# Editing a minibinder against holo-[acyl-carrier-protein] synthase

The target is holo-[acyl-carrier-protein] synthase from Myxococcales, or possibly one domain of it: MLIAVGHDLQLVAELAGRDDLREPDVIFTAAECERIARSADPLRSLAGAFAAKEALFKALPAIDGAFWTDMELVHDRRGAPSLRLQGALAERFERAGWRALLSISHSGDYASAVVIVDGEAPVGAP

The starting binder has 69 residues: RSLRLERFAEQAMNLLSRLIEEAEKKGKKNVMSIEEAEESLEEIMEENDDDEKAEILILELVIAVKKQQ

This is the structural model for those sequences.
């Protein structure tokens, strides 16, 4: 069942001067920072990873206690990206029976990410 | 203020709360309180009309707290 959808569009050039985004274990884990830095186009990779995290938060804006490194952008053996959830965010998803599905695309000057939250319908508590 | 900036501040506050709690568990002294972090974030958002500048200042606060661990 579709629970939520989030989308983010990020202009790549806007992140060029954002050294704050490159500090490990703030927005991105050290592993994410290393992967972005070694990619063929680090700025484009940064924009895609940032858009992915923003897309999840847009899909589910009311997750108490969640922060950026509760998500880690990882790649499977085929190189496909996905979000690995951790901490309070992972516990919430497990309790709800939810999963996050991710797609990232780059076109021209932009990175785009879509996150779909799939699973059981929310329980009726506030 | 934009919805993006509000979400950014919320995630930053959640991370700050985690960092402060971890420092307290390690017995560190002179740790910024949760209330002080909330006040600092609100001041940043109120005093800055430029959302990008506000985001940078928010992350600099997080980085400063992180480095004090």
């Amino acid at each position: 069942m579709l629970i939520a959808v989030g989308h983010d569009l990020q202009l790549v050039a806007e992140l060029a001067g954002r050294d704050d985004l490159r500090e490990p274990d703030v927005i991105f884990t050290a592993a994410e920072c290393e992967r972005i830095a070694r990619s063929a186009d680090p700025l484009r990779s940064l924009a895609g990873a940032f858009a992915a995290k923003e897309a999840l938060f847009k899909a589910l804006p009311a997750i108490d206690g969640a922060f950026w490194t509760d998500m880690e952008l990882v790649h499977d053996r085929r190189g496909a990206p996905s979000l690995r959830l951790q901490g309070a965010l992972a516990e919430r998803f497990e309790r709800a029976g939810w999963r996050a599905l991710l797609s990232i695309s780059h076109s021209g000057d932009y990175a785009s990410a879509v996150v779909i939250v799939d699973g059981e319908a929310p329980v009726g508590a506030p | 203020r934009s919805l993006r900036l509000e979400r950014f501040a919320e995630q930053a506050m959640n991370l700050l709360s985690r960092l402060i709690e971890e420092a307290e568990k390690k017995g560190k002294k002179n740790v910024m309180s949760i209330e002080e972090a909330e006040e600092s974030l609100e001041e940043i958002m109120e005093e800055n009309d430029d959302d990008e500048k506000a985001e940078i200042l928010i992350l600099e606060l997080v980085i400063a707290v992180k480095k004090q661990q």

The site combines a nonpolar patch (target Val26, Ile27, Phe50, Phe57, Phe67 and Trp68) with a charged stretch (target Glu14, Arg18, Asp19, Asp20 and Glu23). Binder helix 1 lays Phe8, Gln11, Ala12 and Leu15 around target Trp68, while helix 3 follows the charged stretch. All structures and binding outcomes here are predictions from modelled interfaces, not measurements.

## Candidate 1

The p.Leu59Phe, p.Ile63Val form of the binder is predicted to grip the target far less tightly than the start. Originally, binder Leu59 rests against target Asp20, Ile27 and Trp68, and binder Ile63 against target Asp20 and Glu23. The variant cannot be placed reliably, so crowding by the new ring is only a guess. The start remains the running best.

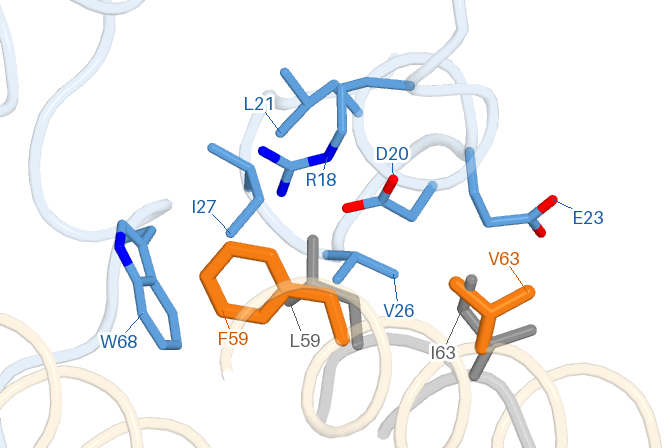
Edits p.Leu59Phe and p.Ile63Val, with old side chains gray, new ones orange, and target residues including Asp20, Ile27 and Trp68 blue. Each close-up shows one of several predicted models, with close polar atoms joined by dashes; some don't hold up in repeat predictions, and the text doesn't count them.

## Candidate 2

Computed for p.Arg18Lys with p.Ile56Lys: tighter binding to the target. Binder position 18 keeps its contact with target Phe67. Binder Lys56 lies against target Arg18, as the isoleucine did, despite the like charge, and binder Glu52 now joins it there. A flexible polar side chain may suit this charged surface, though the contacts do not clearly explain the gain. Both edits carry forward.

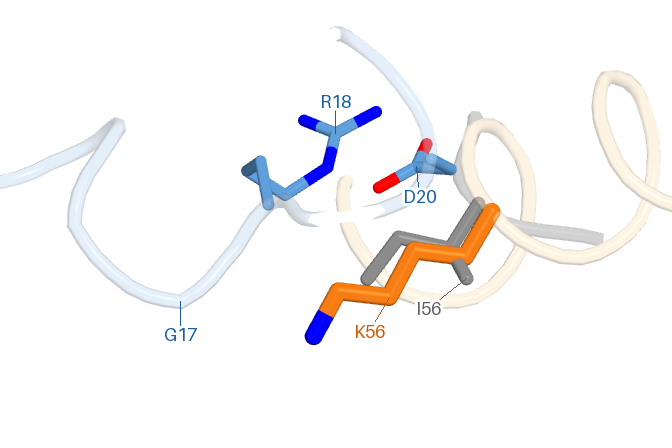
Edit p.Ile56Lys beside target Gly17, Arg18 and Asp20.

## Candidate 3

For the p.Gln11Pro, p.Lys28Val, p.Glu52Gln variant, we'd expect binding to be far weaker than the running best's. Proline cannot make binder Gln11's side-chain hydrogen bond to target Trp68, glutamine removes a negative charge beside target Arg18, and binder Lys28 is a loop residue with no persistent target contact. Without a dependable model of the complex, we cannot apportion blame. The edits are dropped.

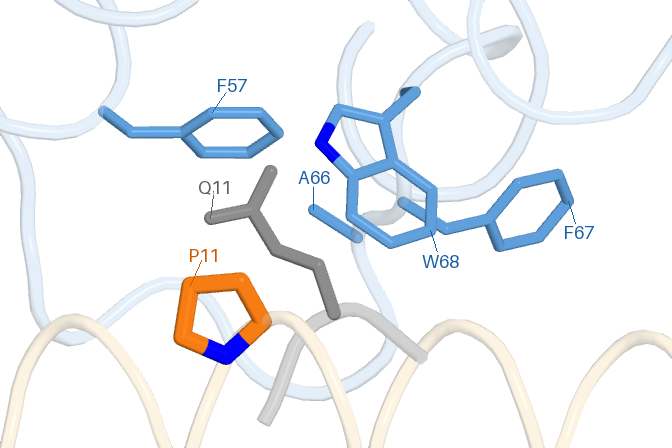
Edit p.Gln11Pro, superposed on the earlier design's pose, with target Phe57, Phe67 and Trp68.

## Candidate 4

With p.Asn14Ala, p.Glu52Arg and p.Leu59Val, predicted affinity is higher than the running best's. Binder Ala14 gives up a hydrogen bond to the backbone of target Ala66 but stays on target Gly65 and Phe67. Binder Val59 leaves target Trp68 while keeping target Asp20 and Ile27. New salt bridges join binder Arg52 to target Glu14 and binder Arg4 to target Asp8, perhaps outweighing those losses. All three edits are kept.

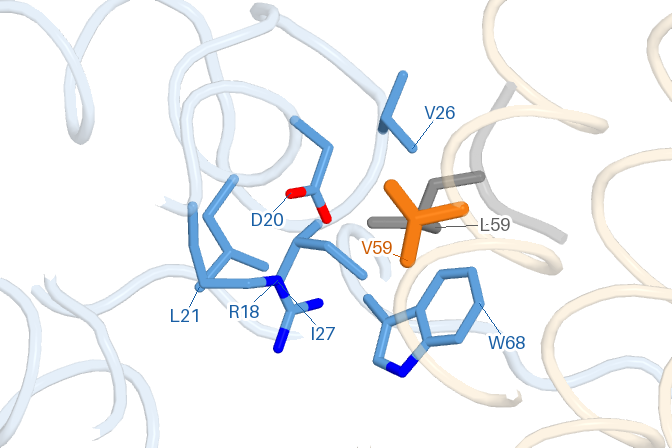
Edit p.Leu59Val among target Asp20, Ile27 and Trp68.

## Candidate 5

The p.Gln11Met, p.Val59Phe form is modelled to grip far less tightly. Binder Met11 trades the hydrogen bond to target Trp68 for contact with target Phe67, and binder Phe59 additionally reaches target Leu21 and Trp68. Meanwhile, binder Ala14 loses target Gly65 and Phe67. The ring may be acting as a wedge, gaining contacts locally while unseating helix 1. Neither edit stays.

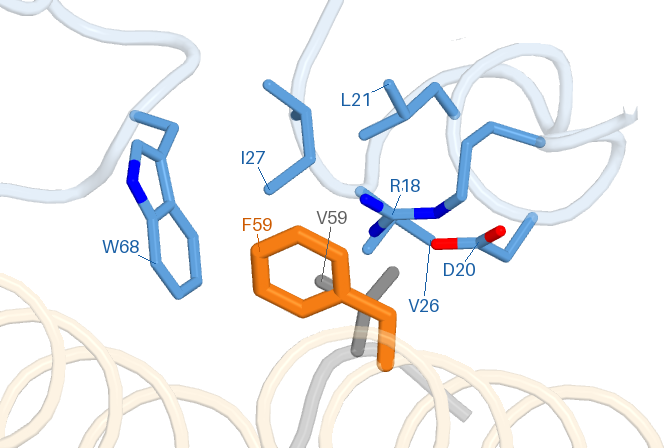
Edit p.Val59Phe with target Asp20, Leu21, Ile27 and Trp68.

## Candidate 6

Computed for p.Gln11Ile, p.Arg52Gln and p.Lys56Glu: essentially unaltered binding. Binder Ile11 loses the hydrogen bond to target Trp68 but adds target Phe67 to its aromatic neighbours. Binder Gln52 exchanges the salt bridge for a hydrogen bond to target Arg18, and binder Glu56 brings a like charge near target Asp20. Gains and costs may cancel, and the running best stands.

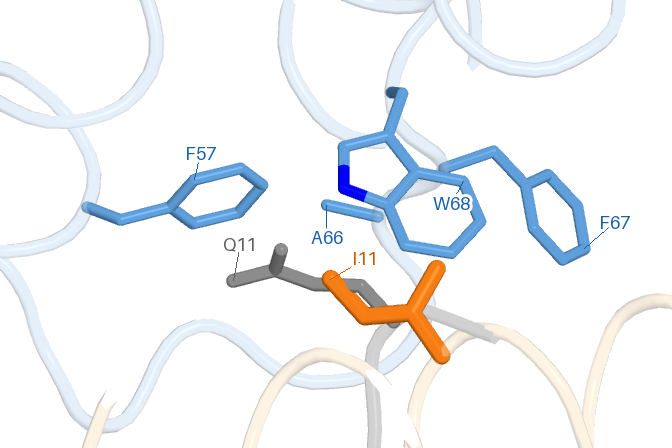
Edit p.Gln11Ile against target Phe57, Phe67 and Trp68.

## Candidate 7

For p.Ala14Leu with p.Ile63His, we'd expect weaker binding than the running best's. Although larger than alanine, binder Leu14 only grazes target Gly65 and Phe67. Binder His63 finds a hydrogen bond to the backbone of target Asp20, but binder Gln11 loses its hydrogen bond to target Trp68, and binder Leu15 slips off that ring. Helix 1 seems less well seated, and the pair is set aside.

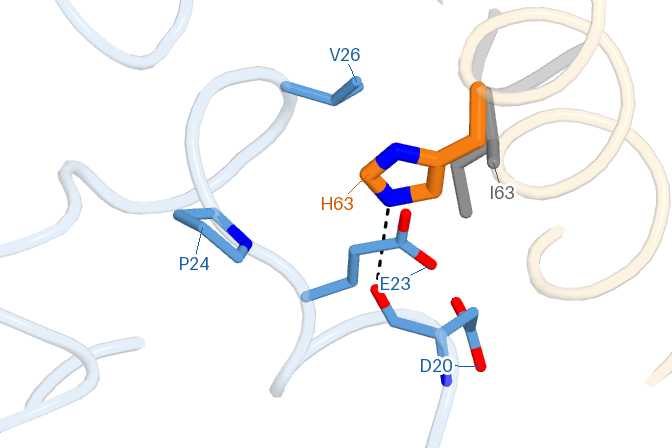
Edit p.Ile63His near target Asp20, Glu23 and Val26.

## Candidate 8

The p.Arg7His, p.Arg52Gly variant's predicted affinity is lower than that of the running best. Binder position 7 moves from target Lys58 to target Pro61. Binder Gly52, having no side chain, forfeits both the packing and the salt bridge with target Glu14, and may also loosen helix 3. Either edit could account for the decline, and neither is retained.

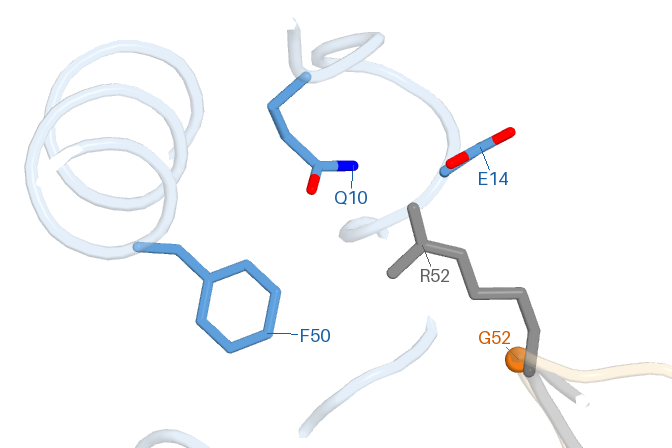
Edit p.Arg52Gly with target Gln10, Glu14 and Phe50.

## Candidate 9

The p.Ala14Asn, p.Lys18Arg, p.Lys56Glu form is predicted to grip about as tightly as the running best. Binder Asn14 recovers its hydrogen bond to the backbone of target Ala66, and binder Arg18 covers target Phe67 as lysine did. Binder Glu56 stops packing against target Asp20 and presents a like charge to it. These effects may be small or may offset each other. Nothing carries forward.

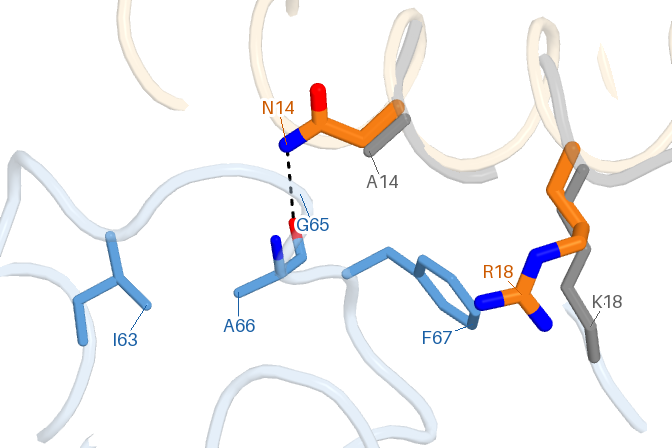
Edits p.Ala14Asn and p.Lys18Arg beside target Gly65, Ala66 and Phe67.

## Candidate 10

Computed for p.Ala14Leu, p.Glu55Gln and p.Lys56Met: much weaker binding. Each new side chain finds partners: binder Leu14 adds target Ala66, binder Gln55 hydrogen-bonds to target Glu54, and binder Met56 leaves target Asp20 for target Leu21 and Phe50. However, binder Phe8 loses target Phe50, and binder Arg4 loses target Asp8 and Glu54. The new contacts may displace more useful ones, and the edits are discarded.

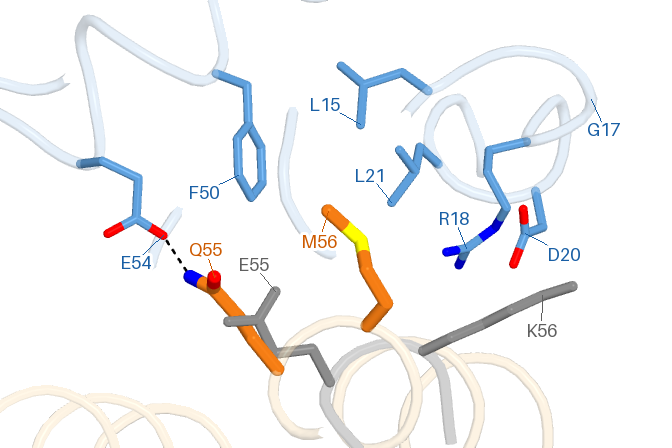
Edits p.Lys56Met and p.Glu55Gln among target Arg18, Leu21, Phe50 and Glu54.

## Candidate 11

For the p.Arg7Leu, p.Phe8Trp variant, we'd expect binding to be weaker. Binder Trp8 keeps target Phe50 and Trp68, adds target Ile27 and hydrogen-bonds to target Glu54. Binder Leu7, like the earlier histidine, swaps target Lys58 for Pro61, and binder Arg4 loses its salt bridge. Since the indole looks well accommodated, the cost may lie in removing the arginine, though the edits are not separated. The running best holds.

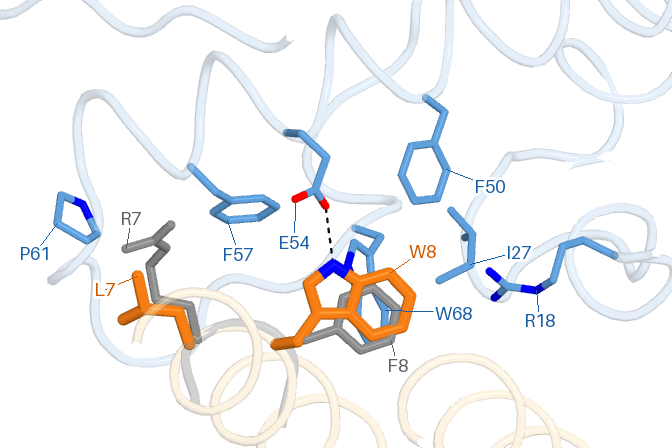
Edits p.Phe8Trp and p.Arg7Leu with target Phe50, Glu54, Pro61 and Trp68.

## Candidate 12

With p.Gln11Tyr, p.Val59His and p.Ile63Tyr, computed affinity is far lower than the running best's. Rings replace three binder side chains that already touch the target, around its Trp68, Ile27 and Val26 respectively. Overcrowding is plausible, but no trustworthy bound arrangement emerges to confirm it. All three edits are dropped.

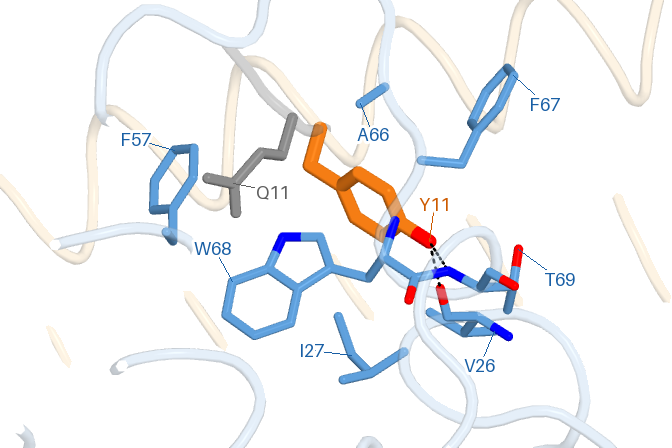
Edit p.Gln11Tyr with target Phe57, Phe67 and Trp68.

## Candidate 13

The p.Gln11Pro, p.Arg52Gln form is predicted to grip the target more tightly. Binder Pro11 gives up the hydrogen bond but sets its compact nonpolar ring against target Phe57, Phe67 and Trp68. Binder Gln52 replaces the salt bridge with hydrogen bonds to target Glu14 and Arg18, an amide being able to both donate and accept. Both edits carry forward.

Candidate 3 contains these same two residues, so its result may reflect p.Lys28Val or the different binder residues at positions 14 and 59.

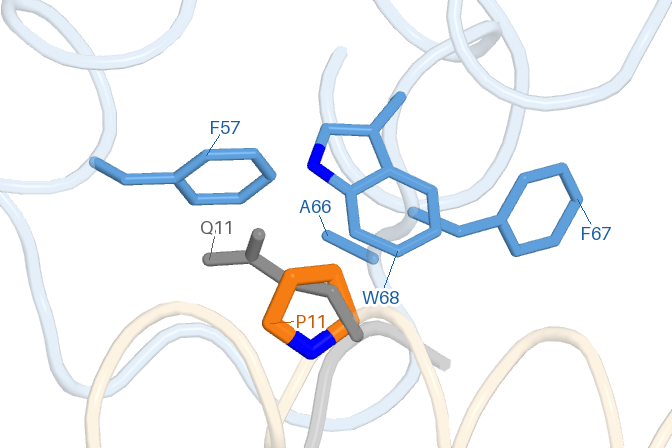
Edit p.Gln11Pro against target Phe57, Ala66, Phe67 and Trp68.

## Candidate 14

Computed for p.Lys18His, p.Glu55Leu and p.Lys56Tyr: weaker binding. In the running best, binder Glu55 now forms a salt bridge with target Arg18, while binder Lys56 pairs with target Asp19 and hydrogen-bonds to the backbone of target Gly17. Leucine and tyrosine lose these polar links. That seems the likelier cost, since binder His18 still meets target Phe67. None of the edits is kept.

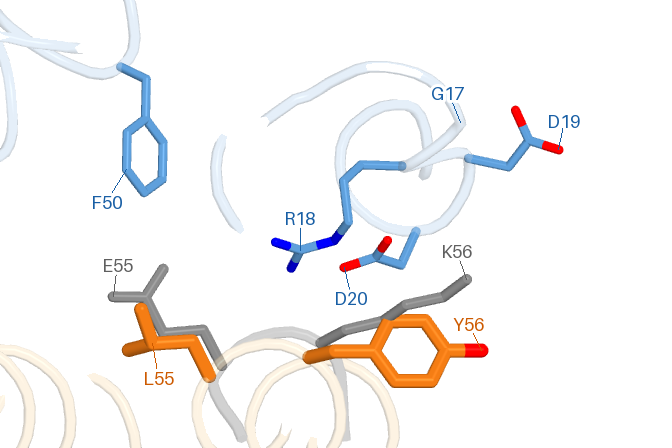
Edits p.Lys56Tyr and p.Glu55Leu beside target Gly17, Arg18, Asp19 and Asp20.

## Candidate 15

For p.Arg4Ala, p.Glu55Val and p.Glu60Asp, we'd expect weaker binding than the running best's. Binder position 4 loses its polar links to target Asp8 and Gln10, and the binder shifts, bringing its Ala4 against target Lys58. Binder Val55 lies on target Phe50 and Glu54, while binder Asp60 takes over the salt bridge to target Arg18 but sits near the like-charged target Asp20. This appears to be inadequate compensation, and the running best stays.

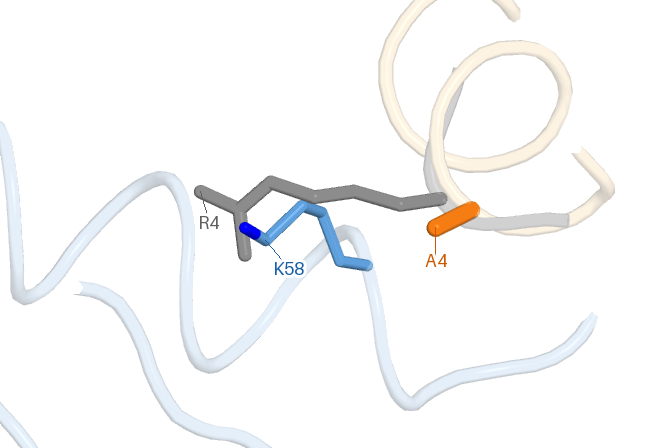
Edit p.Arg4Ala near target Lys58, with the old binder superposed on the new pose.

## Candidate 16

The p.Glu10Asp, p.Lys56Ile variant's modelled affinity is far lower than that of the running best. Binder Ile56 keeps none of lysine's contacts with target Gly17 through Asp20. The binder moves, its Pro11 leaving target Phe67 and its Leu15 leaving target Trp68. Binder position 10 has no lasting target contact either way, which points toward the lost lysine, although aspartate could also weaken helix 1. Both edits are dropped.

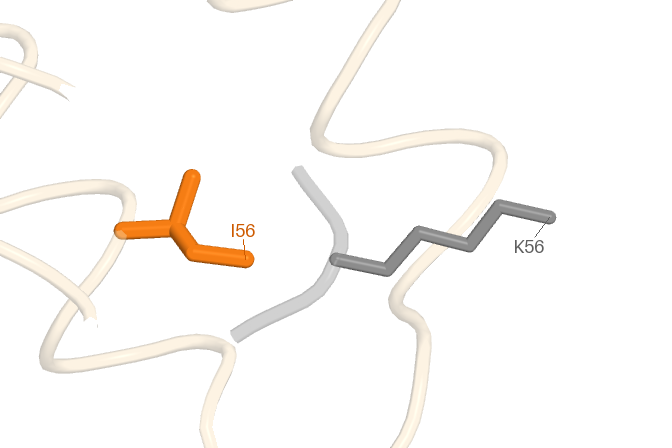
Edit p.Lys56Ile, with the old binder superposed on the new pose and no target residue near enough to draw.

## Candidate 17

The p.Phe8Leu, p.Ala14Ile form is predicted to grip far less tightly. Binder Phe8 spans target Ile27, Phe50 and Trp68, whereas leucine reaches only the last. Binder Ile14 keeps alanine's partners, yet binder Ala12 and Leu15 both lose target Trp68. A smaller anchor and a branched residue further along may together unseat helix 1. Neither edit is kept.

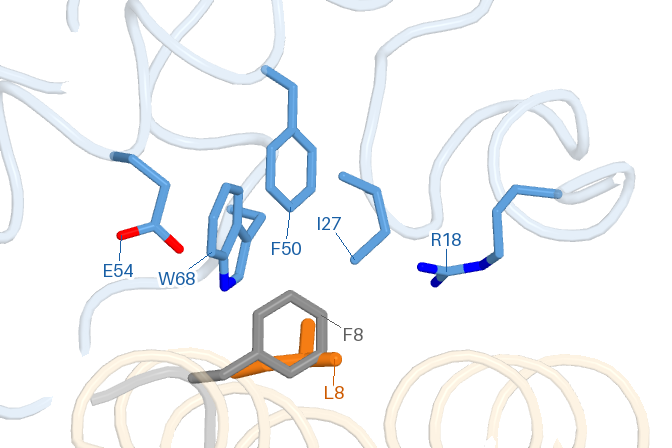
Edit p.Phe8Leu among target Ile27, Phe50 and Trp68.

## The final design and what the target wants

Candidate 13 is the overall best, with predicted binding far stronger than the start's. It carries p.Gln11Pro, p.Asn14Ala, p.Arg18Lys, p.Glu52Gln, p.Ile56Lys and p.Leu59Val.

Its sequence is: RSLRLERFAEPAMALLSKLIEEAEKKGKKNVMSIEEAEESLEEIMEENDDDQKAEKLIVELVIAVKKQQ

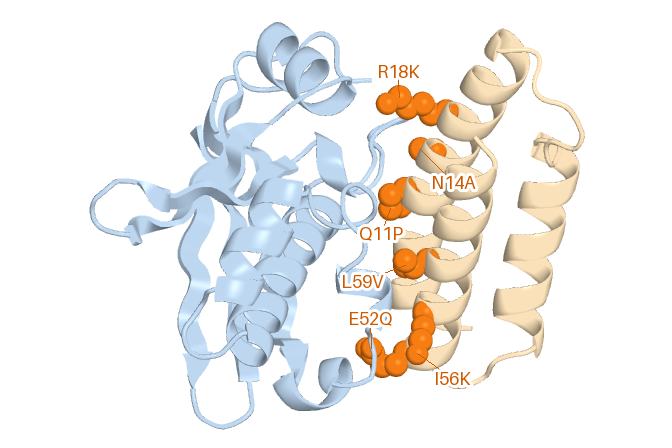
The final complex, with the target pale blue, the binder pale orange, and side chains that differ from the start as orange spheres.

Every candidate combines edits, so preferences at single positions are inferences. On binder helix 1, the predictions favor close cover of the target's aromatic patch: an aromatic ring at 8, compact Pro11 in this background, and nonpolar Ala12 and Leu15. Binder position 14 accepts alanine or asparagine, and 18 lysine or arginine. The long arginines at binder 4 and 7, which reach target Asp8 and Lys58 respectively, appear worth keeping.

On binder helix 3, the predictions favor polar partners for the target's charged stretch, namely Gln52, Glu55 and Lys56, although glutamate at 56 is tolerated in an earlier background. Beyond them, modest aliphatic side chains serve at binder Val59, Val62 and Ile63.

The combinations to avoid are those with rings at binder 59 or 63, leucine or isoleucine at 14, or uncharged replacements at 55 and 56. Several of these gain local contacts yet lose predicted affinity, so an edit is best judged by whether the rest of the interface stays seated.